The target is an ATP-binding protein from Succinimonas.

Target sequence: MITIQIPASMEQILVLRKNISEALPEQYRELTFKAELITEELLTNICKYAKNDTTLKVSFACGMSFIDRHPAFLIELADTGNEHNPFIHLKTSGIEGSIEERSIGGVGLHLVEEMASHFVYSWVDSKNKIQIFLNVE

Starting nanobody, numbered sequentially along its chain: EVQLQASGGGLVQAGGSLRLSCAASRSLSSLRITGWYRQAPGKQRELVASIYSFGYAYYPDSVKGRFAISRDNAENTVYLQMNSLKPEDTAVYYCNTEDYSLRDFWGQGTQVTVSS

Predicted starting complex, target first:
Amino acid sequence: MITIQIPASMEQILVLRKNISEALPEQYRELTFKAELITEELLTNICKYAKNDTTLKVSFACGMSFIDRHPAFLIELADTGNEHNPFIHLKTSGIEGSIEERSIGGVGLHLVEEMASHFVYSWVDSKNKIQIFLNVE
Amino acid sequence: EVQLQASGGGLVQAGGSLRLSCAASRSLSSLRITGWYRQAPGKQRELVASIYSFGYAYYPDSVKGRFAISRDNAENTVYLQMNSLKPEDTAVYYCNTEDYSLRDFWGQGTQVTVSS
């Protein structure tokens, strides 16, 4: 997998969509919309978190990988922001604020959690790192 | 700034259909995600359908298979086709959008009433 560095800006979504389209094998192209949706919601979360910090860096990588020796498509985003696991509060309080009163863009992490076959959050090398695995079966 | 105009509500018998329209004051290509929420009396507002600028549509299980969301870029309008309506679909329906600057905008509600 090749890692790219991007600014924390929604303008970058077109670059990320292109990377997904090029990395996802044609036999699995039915996953394209799911991969793009997950990627867009993860980038949106980083951008909302970093709104006043133009120095925040985002790393993106995607490609075929494995989970428990089964093939999966991996989507990885990392950011240089303060340590924050965006999934830690979804089950106890929801995402920041009431999900029923949030705008349509505020439900995205619940969708990521529902759509991912497996996901991992880690704080590593002073970065928040989120890995999303999509089974290709 | 985005203004959203929701319309198409009304009274319909159970099993019937309605189509809601959400006309946007700005090109739909500049709107990241657009969709519909509904709120019944005494209940919290809930998501009904959403559509991304690239065409992906999402539905919660309560409406999946009965409702369809679509876009008309030429008219800057997002539609919600509601089929097989049930009394529990009775609510005020709201259109909402988020642009690529991550700002959200709400339309006025339109009432949908489904009689048994």
């Amino acid at each position: 997998m090749i890692t790219i560095q991007i600014p924390a800006s929604m303008e970058q979504i077109l670059v990320l969509r292109k990377n997904i389209s090029e990395a996802l094998p044609e036999q699995y192209r039915e996953l394209t919309f799911k991969a793009e949706l997950i990627t867009e919601e993860l980038l949106t979360n980083i951008c909302k978190y970093a709104k006043n910090d133009t120095t925040l860096k985002v790393s993106f990588a995607c490609g075929m990988s494995f989970i428990d020796r089964h093939p999966a498509f991996l989507i990885e985003l990392a950011d240089t922001g303060n340590e924050h696991n965006p999934f830690i509060h979804l089950k106890t309080s929801g995402i920041e604020g009431s999900i029923e009163e949030r705008s349509i863009g505020g439900v995205g992490l619940h969708l990521v959690e529902e759509m991912a076959s497996h996901f991992v959050y880690s704080w590593v090398d002073s970065k928040n790192k989120i890995q999303i695995f999509l089974n290709v079966e | 700034e985005v203004q959203l105009q929701a319309s198409g509500g009304g009274l319909v018998q159970a099993g019937g259909s309605l189509r809601l329209s959400c006309a946007a004051s700005r090109s739909l290509s500049s709107l990241r995600i657009t969709g519909w929420y509904r709120q019944a009396p005494g209940k919290q507002r809930e998501l009904v359908a959403s559509i991304y600028s690239f065409g992906y549509a999402y539905y919660p299980d309560s409406v999946k298979g009965r409702f369809a969301i679509s876009r008309d870029n030429a008219e800057n309008t997002v539609y919600l086709q509601m089929n097989s309506l049930k009394p529990e679909d009775t609510a005020v329906y709201y259109c909402n959008t988020e642009d690529y600057s991550l700002r959200d905008f709400w339309g006025q509600g339109t009432q949908v009433t489904v009689s048994s």

Every structure and every shift in binding here is a computed prediction, not a measurement.

Q: Is the E98R variant a weaker or stronger partner for the target?

A: Far weaker, the prediction says. In the binder's CDR3, E98 forms a salt bridge with target K48. Arginine reverses the charge, probably turning attraction into repulsion, and no reliable complex emerges. The starting design remains the incumbent.

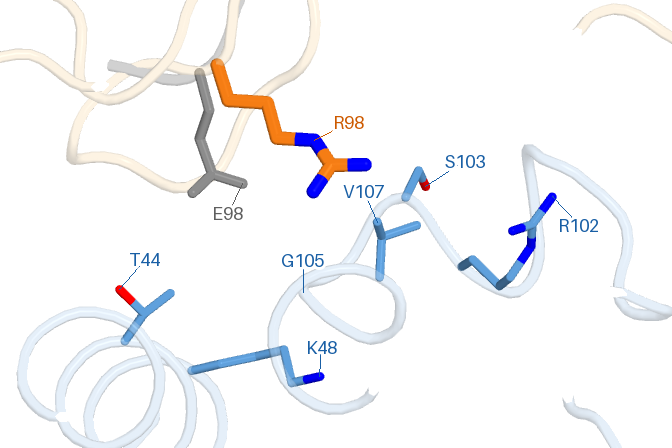
E98R near target T44, K48 and S103, with the old side chain gray, the new one orange and target residues blue. Dashes in these pictures mark polar contacts in a single prediction; the description keeps to bonds found in a majority of the models.

Q: N96T: good idea or bad idea for binding?

A: Good idea: predicted affinity rises. This CDR3 asparagine packs against target I104 and hydrogen-bonds to its backbone, while threonine keeps only the packing. The binder resettles, and its R32 trades a salt bridge with target E41 for contact with M10 and hydrogen bonds to T44 and S103. Threonine's methyl group may suit the greasy isoleucine beside it. N96T joins the incumbent.

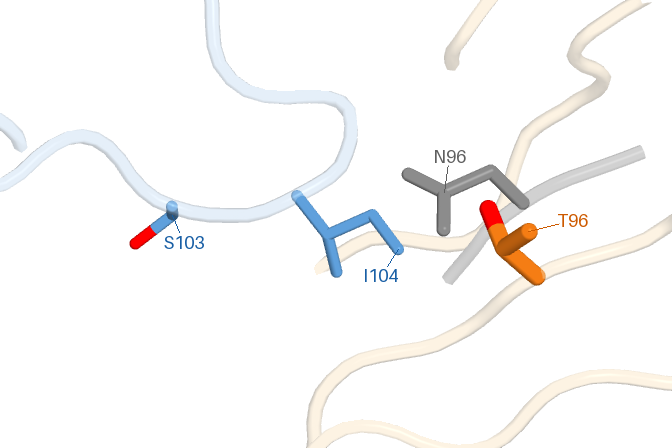
N96T beside target S103 and I104.

Q: Is E98S+D104W enhancing, neutral or detrimental for affinity?

A: Strongly detrimental, as modelled. In the incumbent's CDR3, E98 pairs with target K48 and hydrogen-bonds to S103, while binder D104 rests against target I104. The variant finds no convincing fit. Losing the salt bridge is a plausible cause, though the tryptophan could contribute.

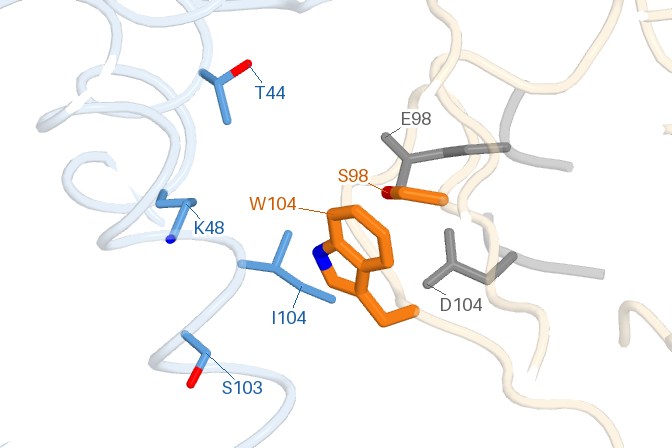
E98S+D104W with target K48, S103 and I104.

Q: Does S53Y+D104R make a weaker or stronger partner?

A: Weaker, by prediction. In CDR2, S53 only grazes target R17, whereas tyrosine packs against it and adds a hydrogen bond. Binder R104 hydrogen-bonds to the backbone of target I99 and R102, but brings positive charge close to K48. That repulsion may outweigh the gains, although neither change is tested alone.

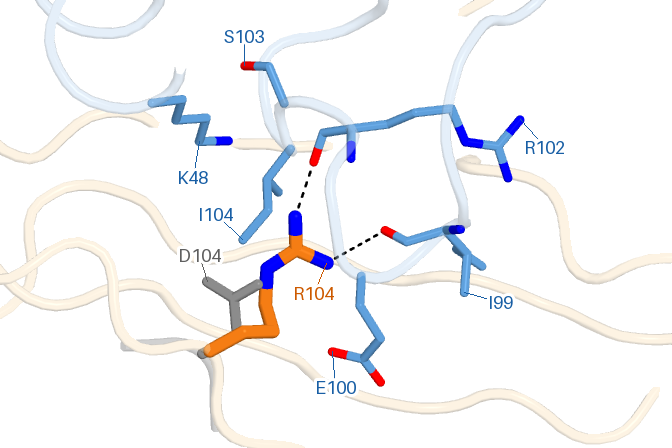
D104R among target K48, I99, R102 and I104.

Q: What about D104I, good idea or bad?

A: Neither, really: predicted binding holds about steady, and the incumbent stays. The binder's aspartate leans on target I104, while its replacement only brushes target S103, I104 and G105 in a shifted pose. A negative charge seems not to be essential here.

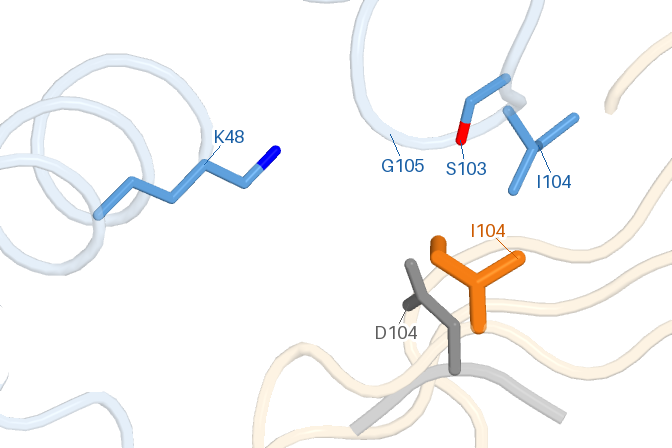
Binder change D104I near target S103, I104 and G105.

Q: How would you classify F54Y+E98K: enhancing, neutral or detrimental?

A: Detrimental, with a large predicted loss. F54 in CDR2 lies against target R17, F33, E36 and L37, and tyrosine adds a hydroxyl to that ring. Lysine at binder position 98 replaces target K48's acidic partner with a like charge. No dependable pose results, and the charge reversal is a likely contributor.

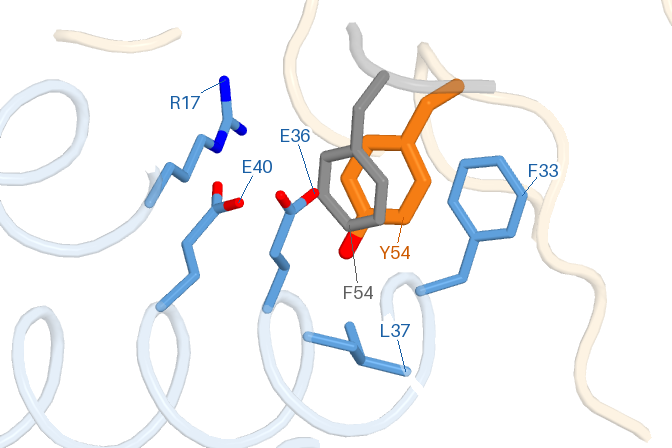
F54Y with target R17, F33, E36 and L37.

Q: Is I33V+E98F a weaker or stronger partner?

A: Much weaker, as computed. Valine shortens CDR1's I33, which touches target G105. Phenylalanine can supply neither E98's salt bridge to target K48 nor its hydrogen bond to S103. The binder cannot be placed with confidence, echoing the earlier E98 variants, though valine's share is unknown.

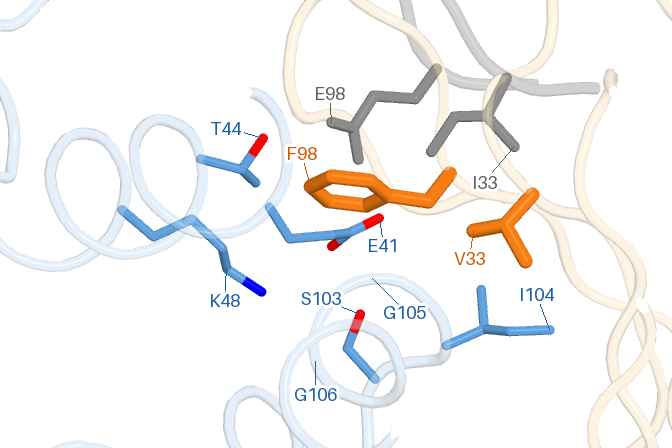
I33V+E98F near target K48, S103 and G105.

Q: E98H on its own: good idea or bad?

A: Bad idea; predicted binding drops. The binder still docks, in a shifted position with histidine against target G105, but glutamate's links to K48 and S103 are gone. The missing negative charge again looks responsible. The contacts do not explain why histidine costs less than arginine.

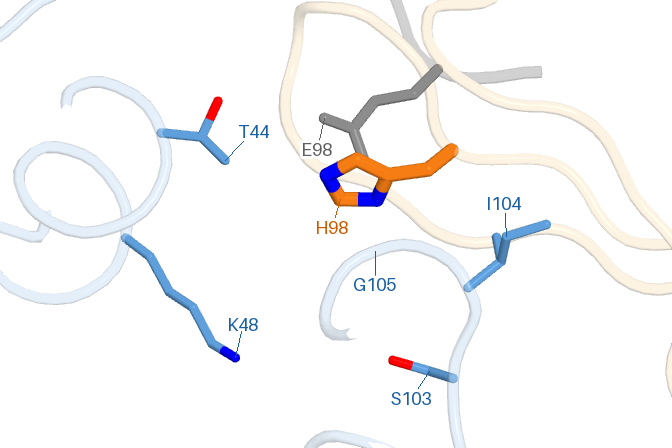
E98H with target K48, S103 and G105.

Q: Is the effect of R32L enhancing, neutral or detrimental?

A: Severely detrimental, the modelling suggests. From CDR1, R32 forms a salt bridge with target E40, hydrogen-bonds to T44 and S103, and touches M10. Leucine is shorter and offers no polar group, which probably explains why no credible complex appears.

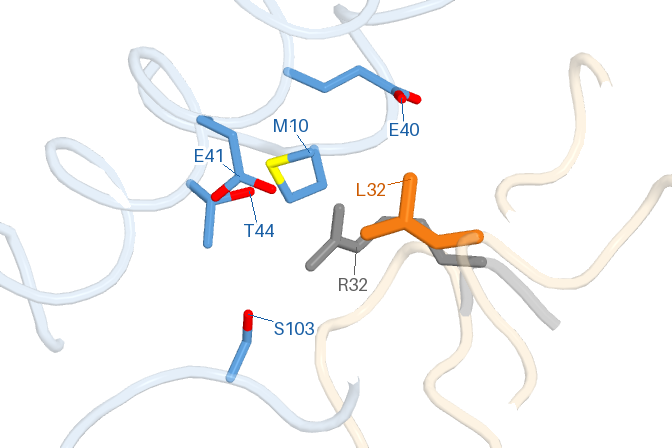
R32L among target M10, E40, T44 and S103.

Q: And R32Y, weaker or stronger?

A: Far weaker in the prediction. Tyrosine has bulk and can hydrogen-bond, yet the variant has no clear binding pose. What it lacks, like leucine, is a positive charge for target E40, so charge appears central to R32's role.

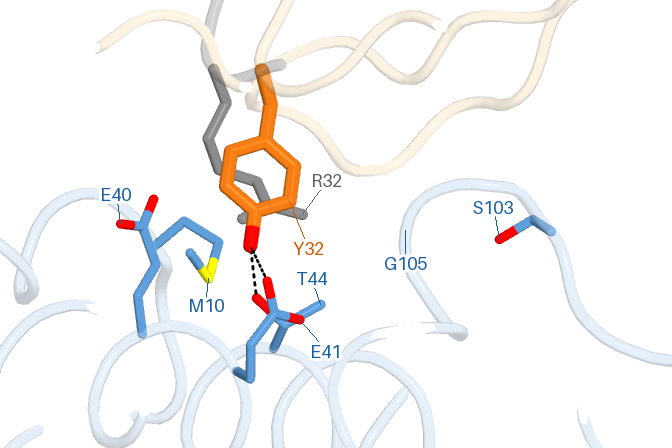
R32Y near target E40, E41 and T44.

Q: Is D104Q a good or bad idea for binding?

A: A bad one; computed affinity falls. The binder moves, and glutamine merely skims target S103 and I104, where aspartate packs against the latter. Isoleucine also gives up that packing and the charge without a clear penalty, so these contacts leave the drop unexplained.

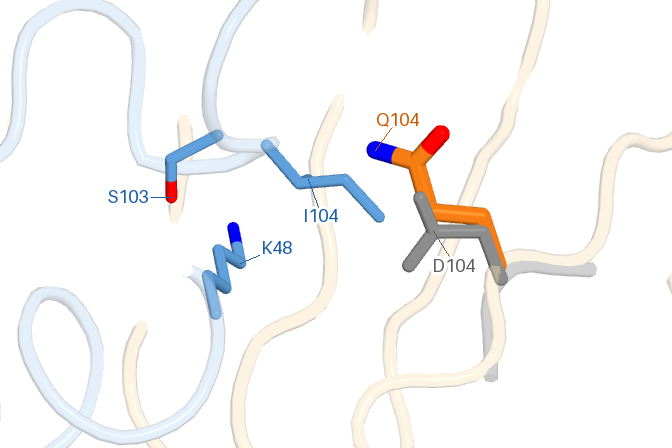
D104Q beside target K48, S103 and I104.

Q: Where does S53W+D104W fall: enhancing, neutral or detrimental?

A: Detrimental to predicted binding. Binder W53 makes fuller contact with target R17 than serine does, and W104 spreads across target I99, S103 and I104. Meanwhile, framework residues Y37 and L47 lose their hold on target G105. Extra bulk may disturb neighbouring contacts, but neither tryptophan can be singled out.

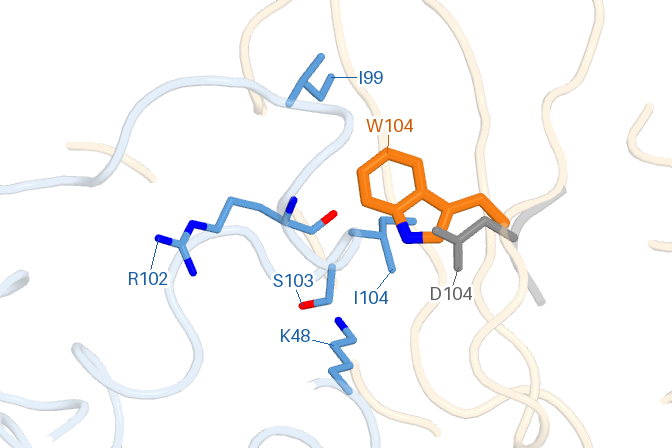
D104W with target I99, S103 and I104.

Q: Does Y100R give the target a weaker or stronger partner?

A: Weaker, as modelled. CDR3's Y100 sits against target I13 and hydrogen-bonds to R17. Arginine loses both interactions as the pose shifts, and scarcely reaches target M10. A neutral aromatic probably suits this patch, part hydrophobic and part positive, better than another positive charge.

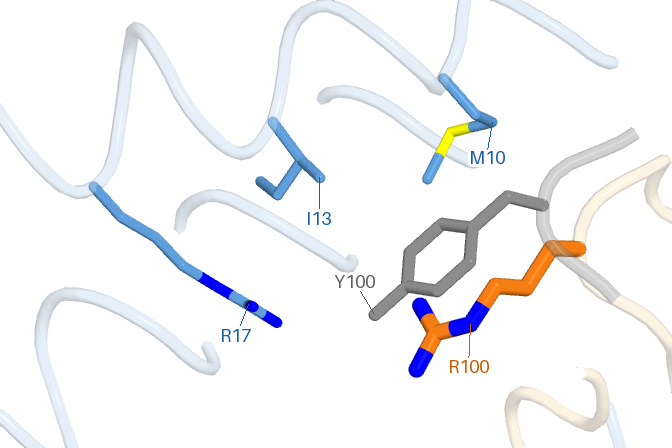
Y100R near target M10, I13 and R17.

Q: F54Y+L102D: good idea or bad idea?

A: Bad idea; predicted binding drops sharply. CDR3's L102 nestles against target M10, C47 and K48, and the variant has no trustworthy pose. Burying aspartate beside methionine and cysteine is likely costly, even with a lysine nearby. F54Y also alters the ring lying on target F33 and L37, so the cause remains uncertain.

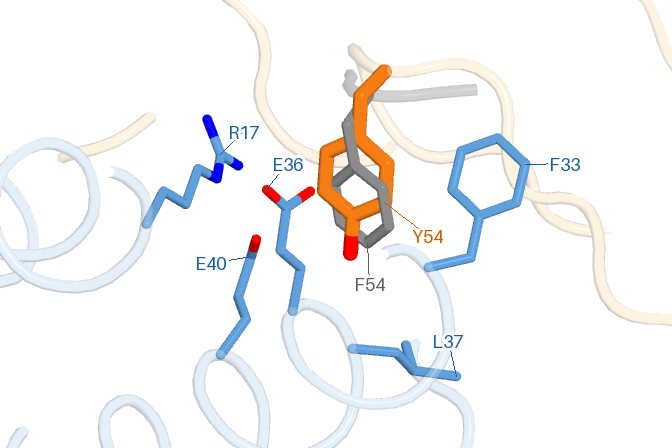
F54Y, overlaid on the incumbent's pose, with target R17, F33, E36 and L37.

Q: Would you call F54R+D104E enhancing, neutral or detrimental?

A: Enhancing, by prediction. Binder R54 keeps phenylalanine's contact with target F33, lets go of L37 and forms a salt bridge with E36, despite the nearby positive R17. Binder E104, longer than aspartate, exchanges contact with target I104 for packing and a hydrogen bond at S103. Either change could drive the gain.

As the pose adjusts, binder R32 regains target E41 and loses M10 and its hydrogen bonds to T44 and S103. Several weaker variants share those losses, so they seem a poor guide to outcome. Both changes join N96T in the incumbent.

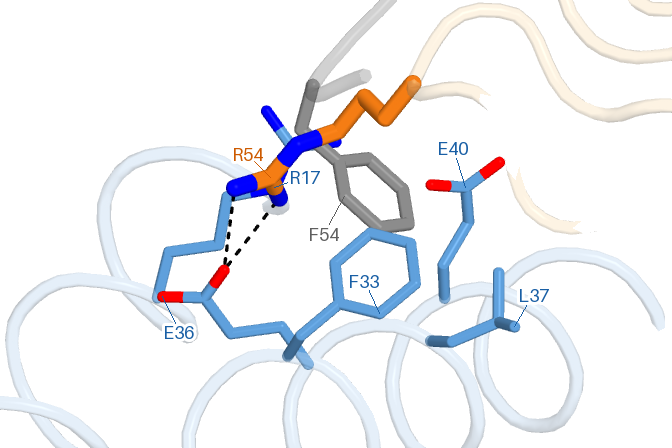
F54R among target R17, F33, E36 and L37.

Q: Is R32Y+R54M a weaker or stronger partner?

A: Much weaker, the calculation indicates. Tyrosine removes R32's salt bridges to target E40 and E41, and methionine removes R54's to E36. No well-defined complex remains. R32Y is already damaging alone in the earlier incumbent, so this says little about methionine.

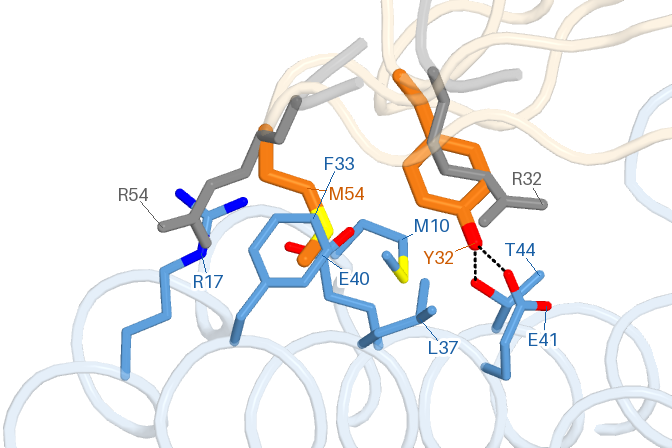
R32Y+R54M with target R17, F33, E40 and E41.

Q: How about R32P, good or bad for binding?

A: Bad; expected affinity falls steeply. Proline cannot replace arginine's pairing with target E40 and E41, has little reach toward T44, and may distort CDR1. As with leucine and tyrosine, the binder finds no reliable placement.

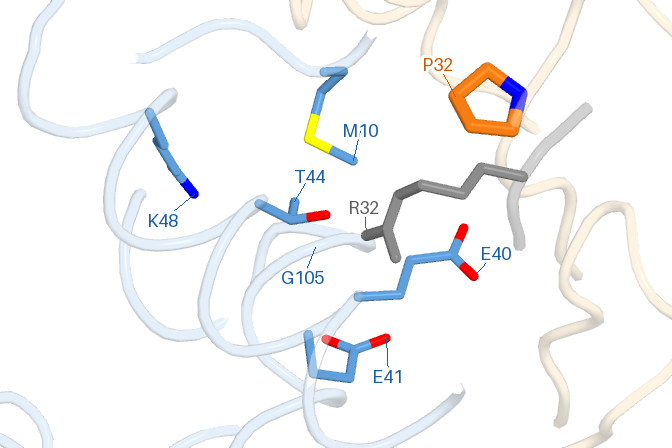
R32P near target E40, E41 and T44.

The best design overall is N96T+F54R+D104E. It is predicted to bind far better than the start, with moderate confidence in the modelled interface.

Final sequence: EVQLQASGGGLVQAGGSLRLSCAASRSLSSLRITGWYRQAPGKQRELVASIYSRGYAYYPDSVKGRFAISRDNAENTVYLQMNSLKPEDTAVYYCTTEDYSLREFWGQGTQVTVSS

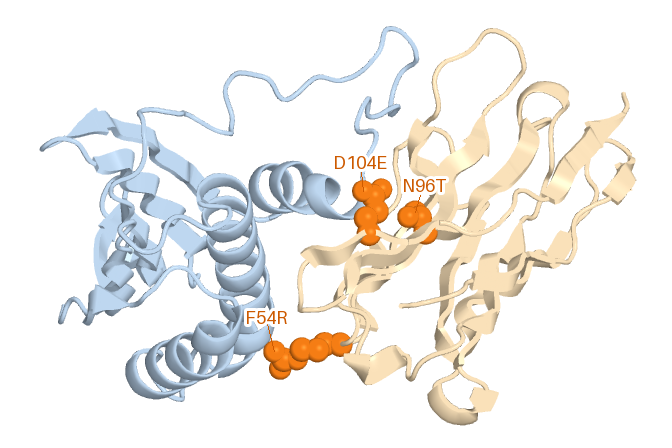
The whole final complex, with the target pale blue, the binder pale orange and the side chains changed by N96T+F54R+D104E as orange spheres.

So what does this target want? Above all, the predictions favor matched charges: arginine at binder position 32 for target E40 and E41, and glutamate at 98 for target K48. They also favor threonine at 96 against target I104, tyrosine over arginine at 100 and, as a pair, binder R54 and E104 facing target E36 and S103.

Hydrophobic L102 looks worth keeping against target M10 and C47. So do the binder's untested tyrosines: Y52, Y56 and Y58 cover the target surface around L37 and L111, while Y37 hydrogen-bonds to the loop backbone at E101 and S103.

The predictions argue against removing the charge at binder position 32 or 98, and against glutamine at 104. More tentatively, since these changes come in pairs, they disfavor an acid at 102, or a large aromatic at 53 combined with arginine or tryptophan at 104, even when it adds contact.